Researcher: The target is the C-type lectin domain of human C-type lectin domain family 4 member D: FQSNCYFPLTDNKTWAESERNCSGMGAHLMTISTEAEQNFIIQFLDRRLSYFLGLRDENAKGQWRWVDQTPFNPRRVFWHKNEPDNSQGENCVVLVYNQDKWAWNDVPCNFEASRICK

The starting binder is an antibody Fv: VH: EVQLVQSGAEVKKPGASVKVSCKASGYTFTDSYMHWVRQAPGQGLEWIGYIFLGEIEATYRRKFQGRVTMTADTSTSTVYMELSSLRSEDTAVYYCARTRRQKNYLDYWGQGTLVTVSS VL: DVQVTQSPSSLSASVGDRVTITCRSSQSAYNGNGKNGLSWYLHKPGKAPQLLIYEISKRASGVPDRFSGSGSGTDFTLTISSLQPEDFATYYCQQAYVYRYTFGQGTKVEIK

Co-folded model of the target and the binder:
């Protein structure tokens, strides 16, 4: 999409393991900057899987940061209803199909999920 | 021969804390999660949270956040759960239970620890 | 978010009876790893709970084949084809959705 290559990978890993795996390929966990980019990638995803994004809240206080240091825009978010809802320390984000749509959910960073490398 | 052996019964007063231990054997301790589940008298099973033993990181059900702390000692393969500011409704049998990485079910359980909170 | 309800809350049965317990989840039971996170446990007073069924229909090691699980979507069933004396217990379904575990309220199976 728009000169980017996307690699959905389905072996489950923690967030840190997932980012390390993407880095080994010369990539990062996916950042999402537009609704069009999200609408593009979900066409290739398995609705039964959760996919890590390159987004973290390292202090659990709504200070979300993209792994590639792209500025976080709180108006460009795609949360599921009532998300984010995890108040634990470090929180991570998955793209997940629920309630007949794909959107974001916050999870503990030790949760094991699939990933998208960009 | 997976075994989870818990510490003995406790009697506490309201406002106190309790620390329950769960010693694991028969498998690779750091390649797993340990959950805690309780059952109050006349009630069903209630999930409290888990600790990931690869990085010693805990996740708690929101209801217990701020009152529960889970820790581990990898040298003794032991998990601890501490519940503070005890109330009479915290009277229950507390179980530790394991999941392996990338699984979503509790395959082995400890024998349970009765915690009684009374004035 | 996920609510899990069992039916019935209790039942009375005789040795040899076929017993069916249902579990309904408020959402699909896929927990994001491509596998259904619906499990069944047996619990007797004074003993640890015991895993019976995982991933809807897979029997845990050492569980007799009279126990079977089935279902799809939000509706799931545990069947005991011929009840034995050791099967009188409380049965729980458990949903794993993402990282959260939710138990049903339990179904007590009593001797008639």
């Amino acid at each position: 999409f728009q000169s980017n290559c996307y690699f959905p990978l389905t072996d489950n890993k923690t967030w840190a393991e997932s980012e390390r795996n993407c880095s080994g390929m010369g990539a990062h966990l996916m950042t999402i900057s537009t609704e069009a980019e999200q609408n593009f990638i979900i066409q290739f995803l398995d609705r039964r899987l959760s996919y890590f994004l390159g987004l973290r809240d390292e202090n659990a206080k709504g200070q979300w940061r993209w792994v590639d240091q792209t500025p976080f825009n709180p108006r460009r978010v795609f949360w599921h209803k009532n998300e984010p809802d995890n108040s634990q320390g470090e929180n991570c984000v998955v793209l997940v199909y629920n309630q007949d749509k794909w959107a974001w959910n916050d999870v503990p960073c030790n949760f094991e999920a699939s990933r998208i490398c960009k | 021969e997976v075994q989870l052996v818990q510490s003995g019964a406790e009697v506490k007063k309201p406002g106190a804390s309790v620390k329950v231990s769960c010693k694991a054997s028969g498998y690779t301790f750091t390649d797993s999660y340990m959950h805690w589940v309780r059952q109050a008298p006349g009630q069903g099973l209630e999930w409290i949270g888990y600790i990931f033993l690869g990085e010693i990181e805990a996740t708690y059900r929101r209801k217990f956040q701020g009152r529960v702390t889970m820790t581990a000692d990898t040298s003794t393969s032991t998990v601890y759960m501490e519940l503070s500011s005890l109330r009479s409704e915290d009277t229950a049998v507390y179980y530790c239970a394991r999941t392996r990485r990338q699984k979503n079910y509790l395959d082995y359980w400890g024998q349970g620890t009765l915690v009684t909170v009374s004035s | 978010d996920v609510q899990v309800t069992q039916s019935p809350s209790s039942l009375s049965a005789s040795v040899g009876d076929r017993v069916t317990i249902t579990c309904r989840s408020s959402q699909s039971a896929y927990n994001g790893n491509g596998k259904n996170g619906l499990s069944w446990y047996l619990h007797k007073p004074g003993k640890a709970p015991q895993l019976l069924i995982y991933e809807i229909s897979k029997r845990a090691s050492g569980v007799p084949d009279r126990f079977s699980g089935s279902g799809s979507g939000t509706d799931f069933t545990l069947t005991i084809s011929s009840l034995q004396p050791e099967d009188f217990a409380t049965y729980y379904c458990q949903q794993a959705y993402v990282y959260r575990y939710t138990f049903g309220q339990g179904t007590k199976v009593e001797i008639k």

Where do they meet?

Modeller: Numbering sequentially along each chain, the modelled site includes the target's strand and loop from N105 to E112, helical E17, strand residues V96 to N98, and loops around N12, R48 and D85. All structures and binding effects here are computed, not measured.

Researcher: Were the binder to carry heavy-chain R101->Y, how would it fare?

Modeller: Likely far worse than the parent sequence, meaning the best design so far. This CDR-H3 arginine forms salt bridges with target E17 and E112. Losing its charge plausibly explains the drop, though the mutant cannot be placed reliably on the target. Arginine stays.

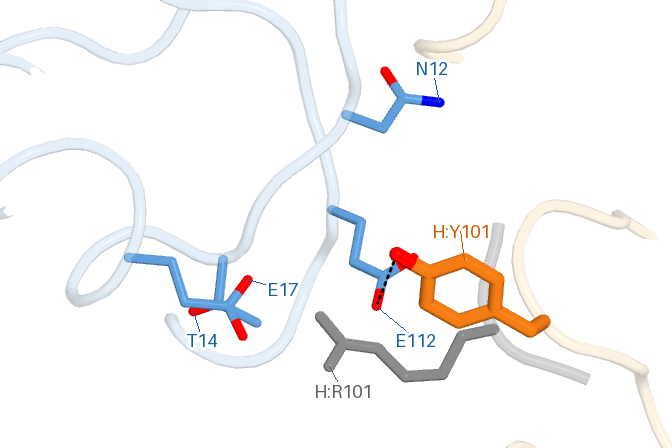
Heavy-chain R101->Y, with the old side chain gray, the new one orange, and target N12, T14, E17 and E112 blue. The close-ups each come from a single predicted structure, whose polar contacts are dashed; a bond that most other predictions lack is treated as absent in the text.

Researcher: Does heavy-chain E57->S damage binding?

Modeller: It doesn't; predicted binding improves. The CDR-H2 glutamate sits near target E90, another negative charge, whereas serine hydrogen-bonds to target N110 through both backbone and side chain. Trading repulsion for these bonds probably helps, although heavy-chain E55, newly bonded to target T14, now approaches target E17. The mutation joins the parent sequence.

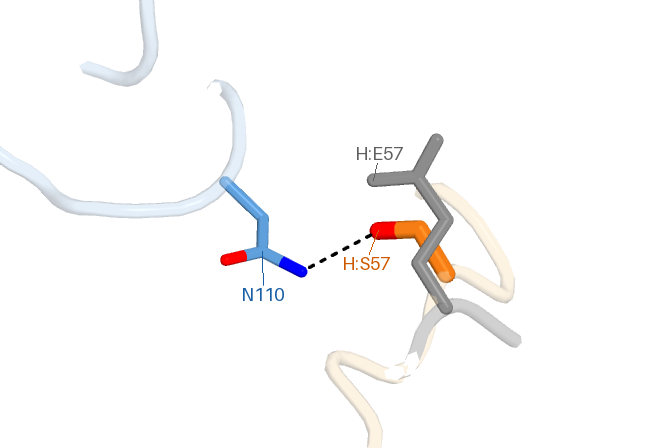
Heavy-chain E57->S beside target N110.

Researcher: Is binding diminished in the heavy-chain S57->L mutant?

Modeller: Yes, it is predicted to weaken. Leucine rests against target C109 and N110 and keeps the backbone bond, but lacks serine's hydrogen-bonding hydroxyl. Heavy-chain F52 also loses contact with target N110. A small polar residue seems to suit this spot, so serine stays.

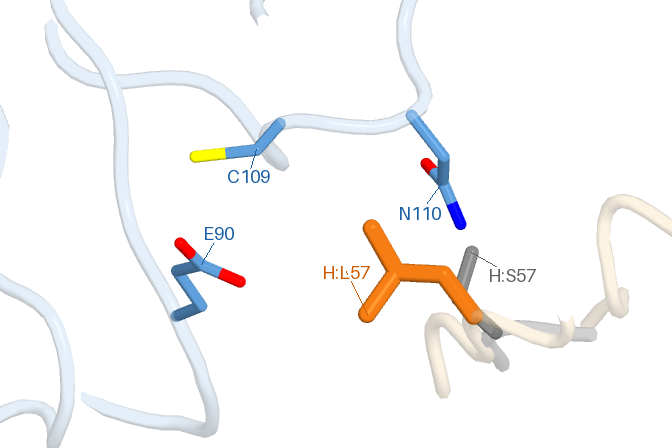
Heavy-chain S57->L with target E90, C109 and N110.

Researcher: How would heavy-chain Y33->K fare?

Modeller: Likely on par with the parent sequence. The CDR-H1 tyrosine hydrogen-bonds to target E112 and the backbone of target N110. Lysine replaces those bonds with a salt bridge to E112, apparently an even trade, and is not kept.

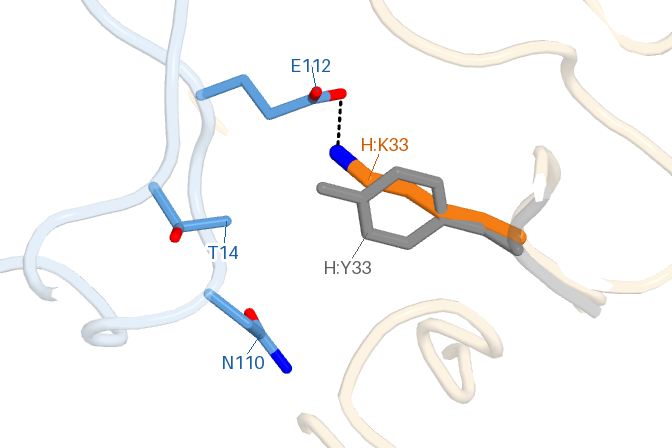
Heavy-chain Y33->K with target T14, N110 and E112.

Researcher: Does light-chain N31->Y harm binding?

Modeller: It doesn't; modelled binding is stable. The CDR-L1 asparagine only grazes target F111, while tyrosine lies against it. Heavy-chain Q102 loses side-chain contact with target E112, perhaps offsetting that gain. The parent sequence stands.

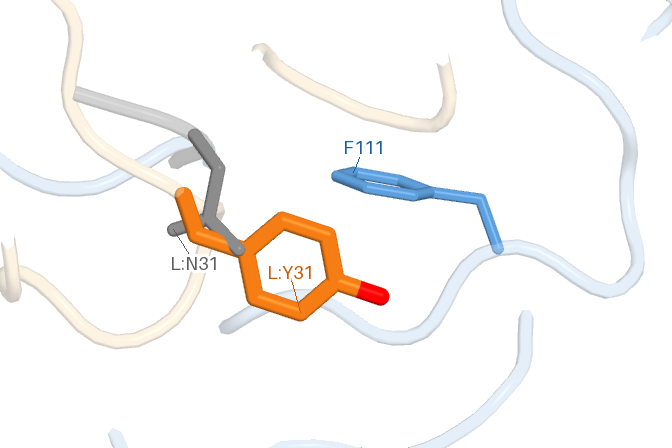
Light-chain N31->Y beside target F111.

Researcher: Is binding reduced with light-chain V98->L?

Modeller: No, it is predicted to be enhanced. In CDR-L3, valine touches target F111, and the longer leucine reaches target N105 as well. Neighbouring light-chain Y99 gains contact with target V107 and F111, suggesting a snugger fit over this largely hydrophobic patch. Leucine is carried forward.

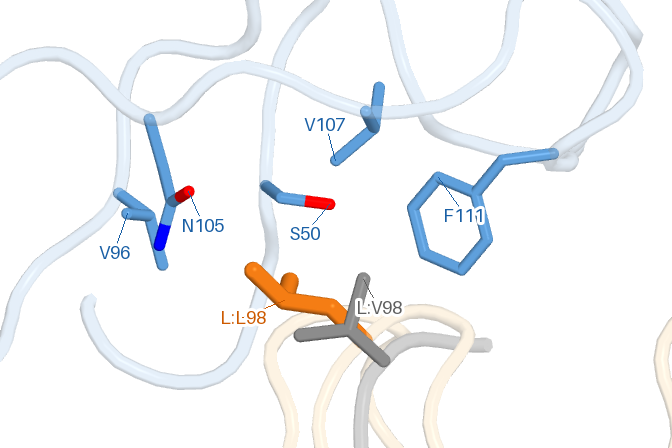
Light-chain V98->L with target S50, V96, N105, V107 and F111.

Researcher: How would a light-chain Q27->S mutant compare?

Modeller: Likely level with the parent sequence. The CDR-L1 glutamine hydrogen-bonds to target N98, while the shorter serine finds no lasting partner. That bond appears dispensable, but the mutation is not adopted.

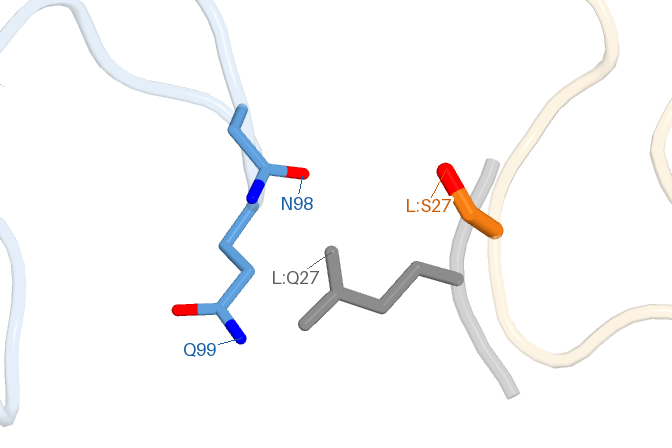
Light-chain Q27->S with target N98 and Q99.

Researcher: Does heavy-chain Q102->N impair binding?

Modeller: It doesn't; computed binding holds. Shortening this CDR-H3 side chain loses its hydrogen bonds to target E112 and the target N12 backbone. Its own backbone still bonds to E112, which may suffice. Glutamine stays.

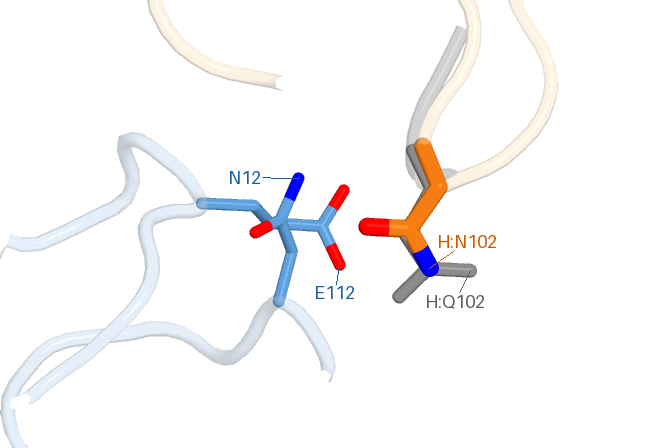
Heavy-chain Q102->N with target N12 and E112.

Researcher: Is binding diminished by light-chain G34->D?

Modeller: No, it is predicted to be undiminished. This CDR-L1 glycine shares a backbone hydrogen bond with target R48, whereas aspartate makes no persistent contact. New contacts nearby, including light-chain N33 with target T10 and N12, may compensate. Glycine is retained.

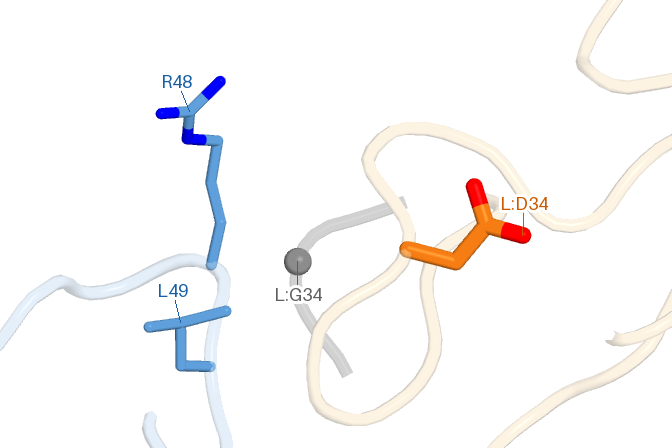
Light-chain G34->D with target R48 and L49.

Researcher: Were the binder to carry heavy-chain S57->T, how would it do?

Modeller: Likely about as well as the parent sequence. Threonine preserves both backbone and side-chain bonds to target N110, supporting the idea that a small hydroxyl-bearing residue fits here. Serine remains.

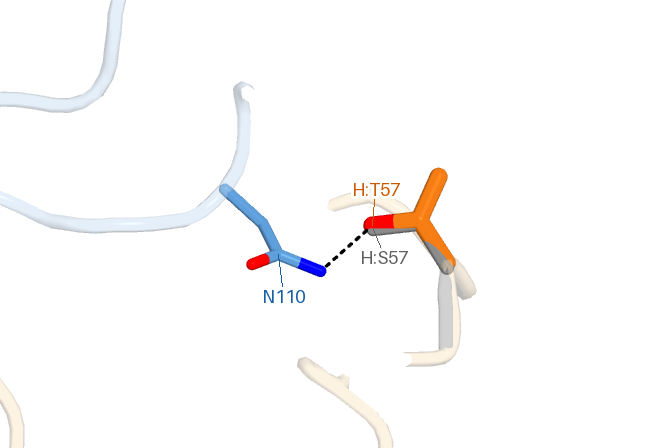
Heavy-chain S57->T beside target N110.

Researcher: Do heavy-chain Y50->L and light-chain N33->Y together damage binding?

Modeller: They don't; predicted binding is steady. In CDR-H2, leucine gives up tyrosine's hydrogen bond and contact with target N110. In CDR-L1, the new tyrosine trades a backbone bond to target R48 for contact with target N12 and E112, bonding to the latter's backbone. Gains and losses may cancel, but the mutations' separate effects are unknown. Neither is kept.

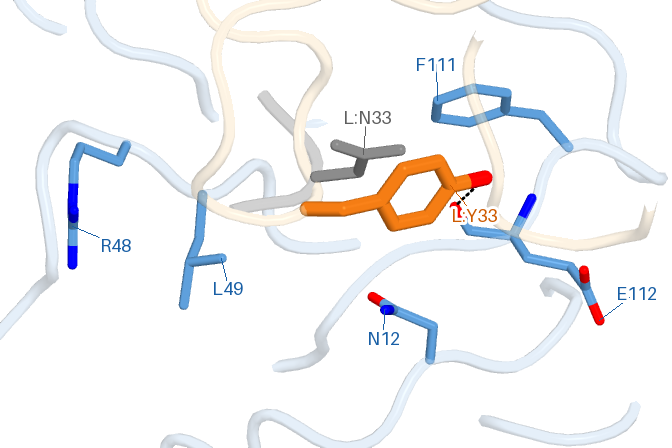
Light-chain N33->Y with target N12, R48, L49, F111 and E112.

Researcher: Is binding weaker in the light-chain G32->S mutant?

Modeller: No, it is expected to stay about the same. Glycine's backbone ties CDR-L1 to target S50; serine bonds instead to target N12 and the target E112 backbone. Light-chain G34 also releases target R48. The loop seems to swap partners without benefit, so the parent sequence stands.

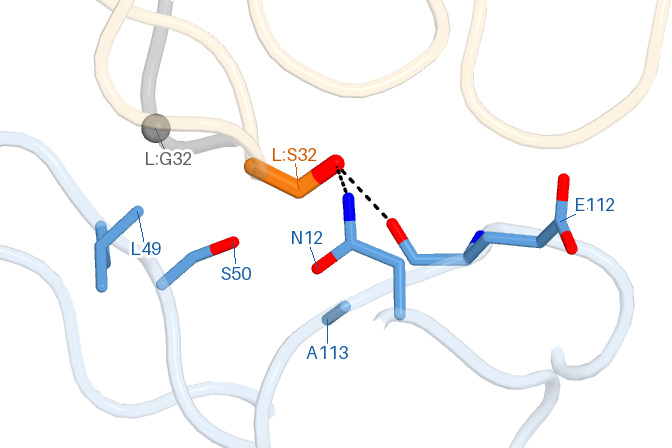
Light-chain G32->S, with the old binder overlaid on the new pose, near target N12, L49, S50, E112 and A113.

Researcher: How would heavy-chain Q102->G with light-chain N31->D fare?

Modeller: Likely on par with the parent sequence. Glycine loses glutamine's bonds to target N12 and E112, only brushing the latter, while light-chain position 31 has no consistent contact before or after. Even the backbone bond from heavy-chain Q102 seems expendable in this pairing. Neither mutation is adopted.

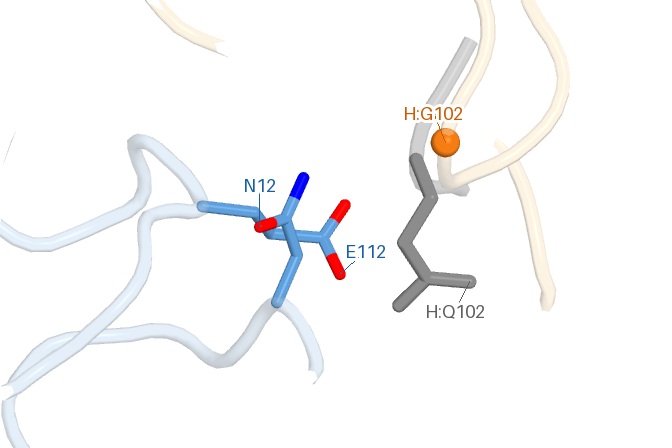
Heavy-chain Q102->G with target N12 and E112.

Researcher: Does combining heavy-chain Y33->R and light-chain G32->K hurt binding?

Modeller: It doesn't; predicted binding improves slightly. Arginine forms a salt bridge with target E112 while preserving the bond to the target N110 backbone, which lysine at that position loses. The light-chain lysine keeps glycine's bonds to target S50, stretches along target R48, L49, S50 and V96, and hydrogen-bonds to the backbones of target R47 and Y97. Light-chain G34 loses its bond to target R48. Either mutation or both could supply the gain, and both are kept.

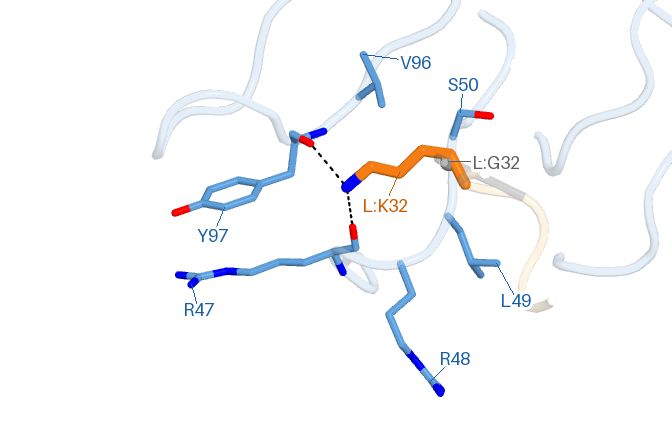
Light-chain G32->K with target R47, R48, L49, S50, V96 and Y97.

Researcher: Which design is best overall?

Modeller: The one carrying heavy-chain Y33->R and E57->S with light-chain G32->K and V98->L. It is predicted to bind far better than the start, with moderate confidence in the modelled interface. Its sequence is: VH: EVQLVQSGAEVKKPGASVKVSCKASGYTFTDSRMHWVRQAPGQGLEWIGYIFLGEISATYRRKFQGRVTMTADTSTSTVYMELSSLRSEDTAVYYCARTRRQKNYLDYWGQGTLVTVSS VL: DVQVTQSPSSLSASVGDRVTITCRSSQSAYNKNGKNGLSWYLHKPGKAPQLLIYEISKRASGVPDRFSGSGSGTDFTLTISSLQPEDFATYYCQQAYLYRYTFGQGTKVEIK

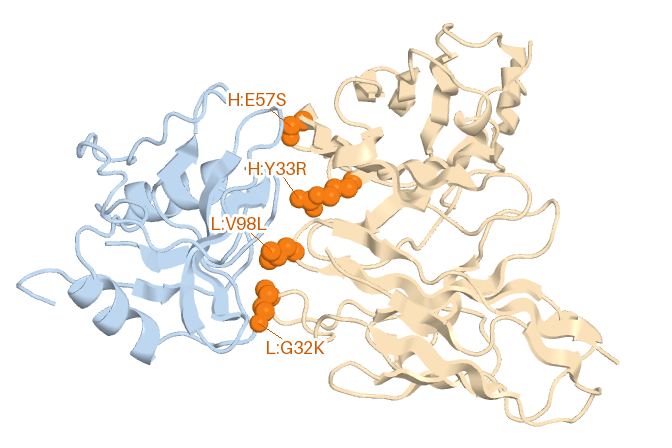
The whole final complex, with the target pale blue, the binder pale orange and side chains that differ from the start as orange spheres.

Researcher: What does this target want from a binder?

Modeller: The predictions favor arginine at heavy-chain 101, facing the acidic target residues E17 and E112. They favor serine or threonine at heavy-chain 57 to hydrogen-bond with target N110, and leucine at light-chain 98 to span target N105 and F111, beside the aromatic light-chain Y99. Long basic side chains at heavy-chain 33 and light-chain 32 add a little as a pair.

They disfavor replacing heavy-chain R101 with tyrosine, or placing glutamate or leucine at heavy-chain 57. Heavy-chain 102 and several CDR-L1 positions tolerate change, so an extra contact there does not by itself mean stronger predicted binding.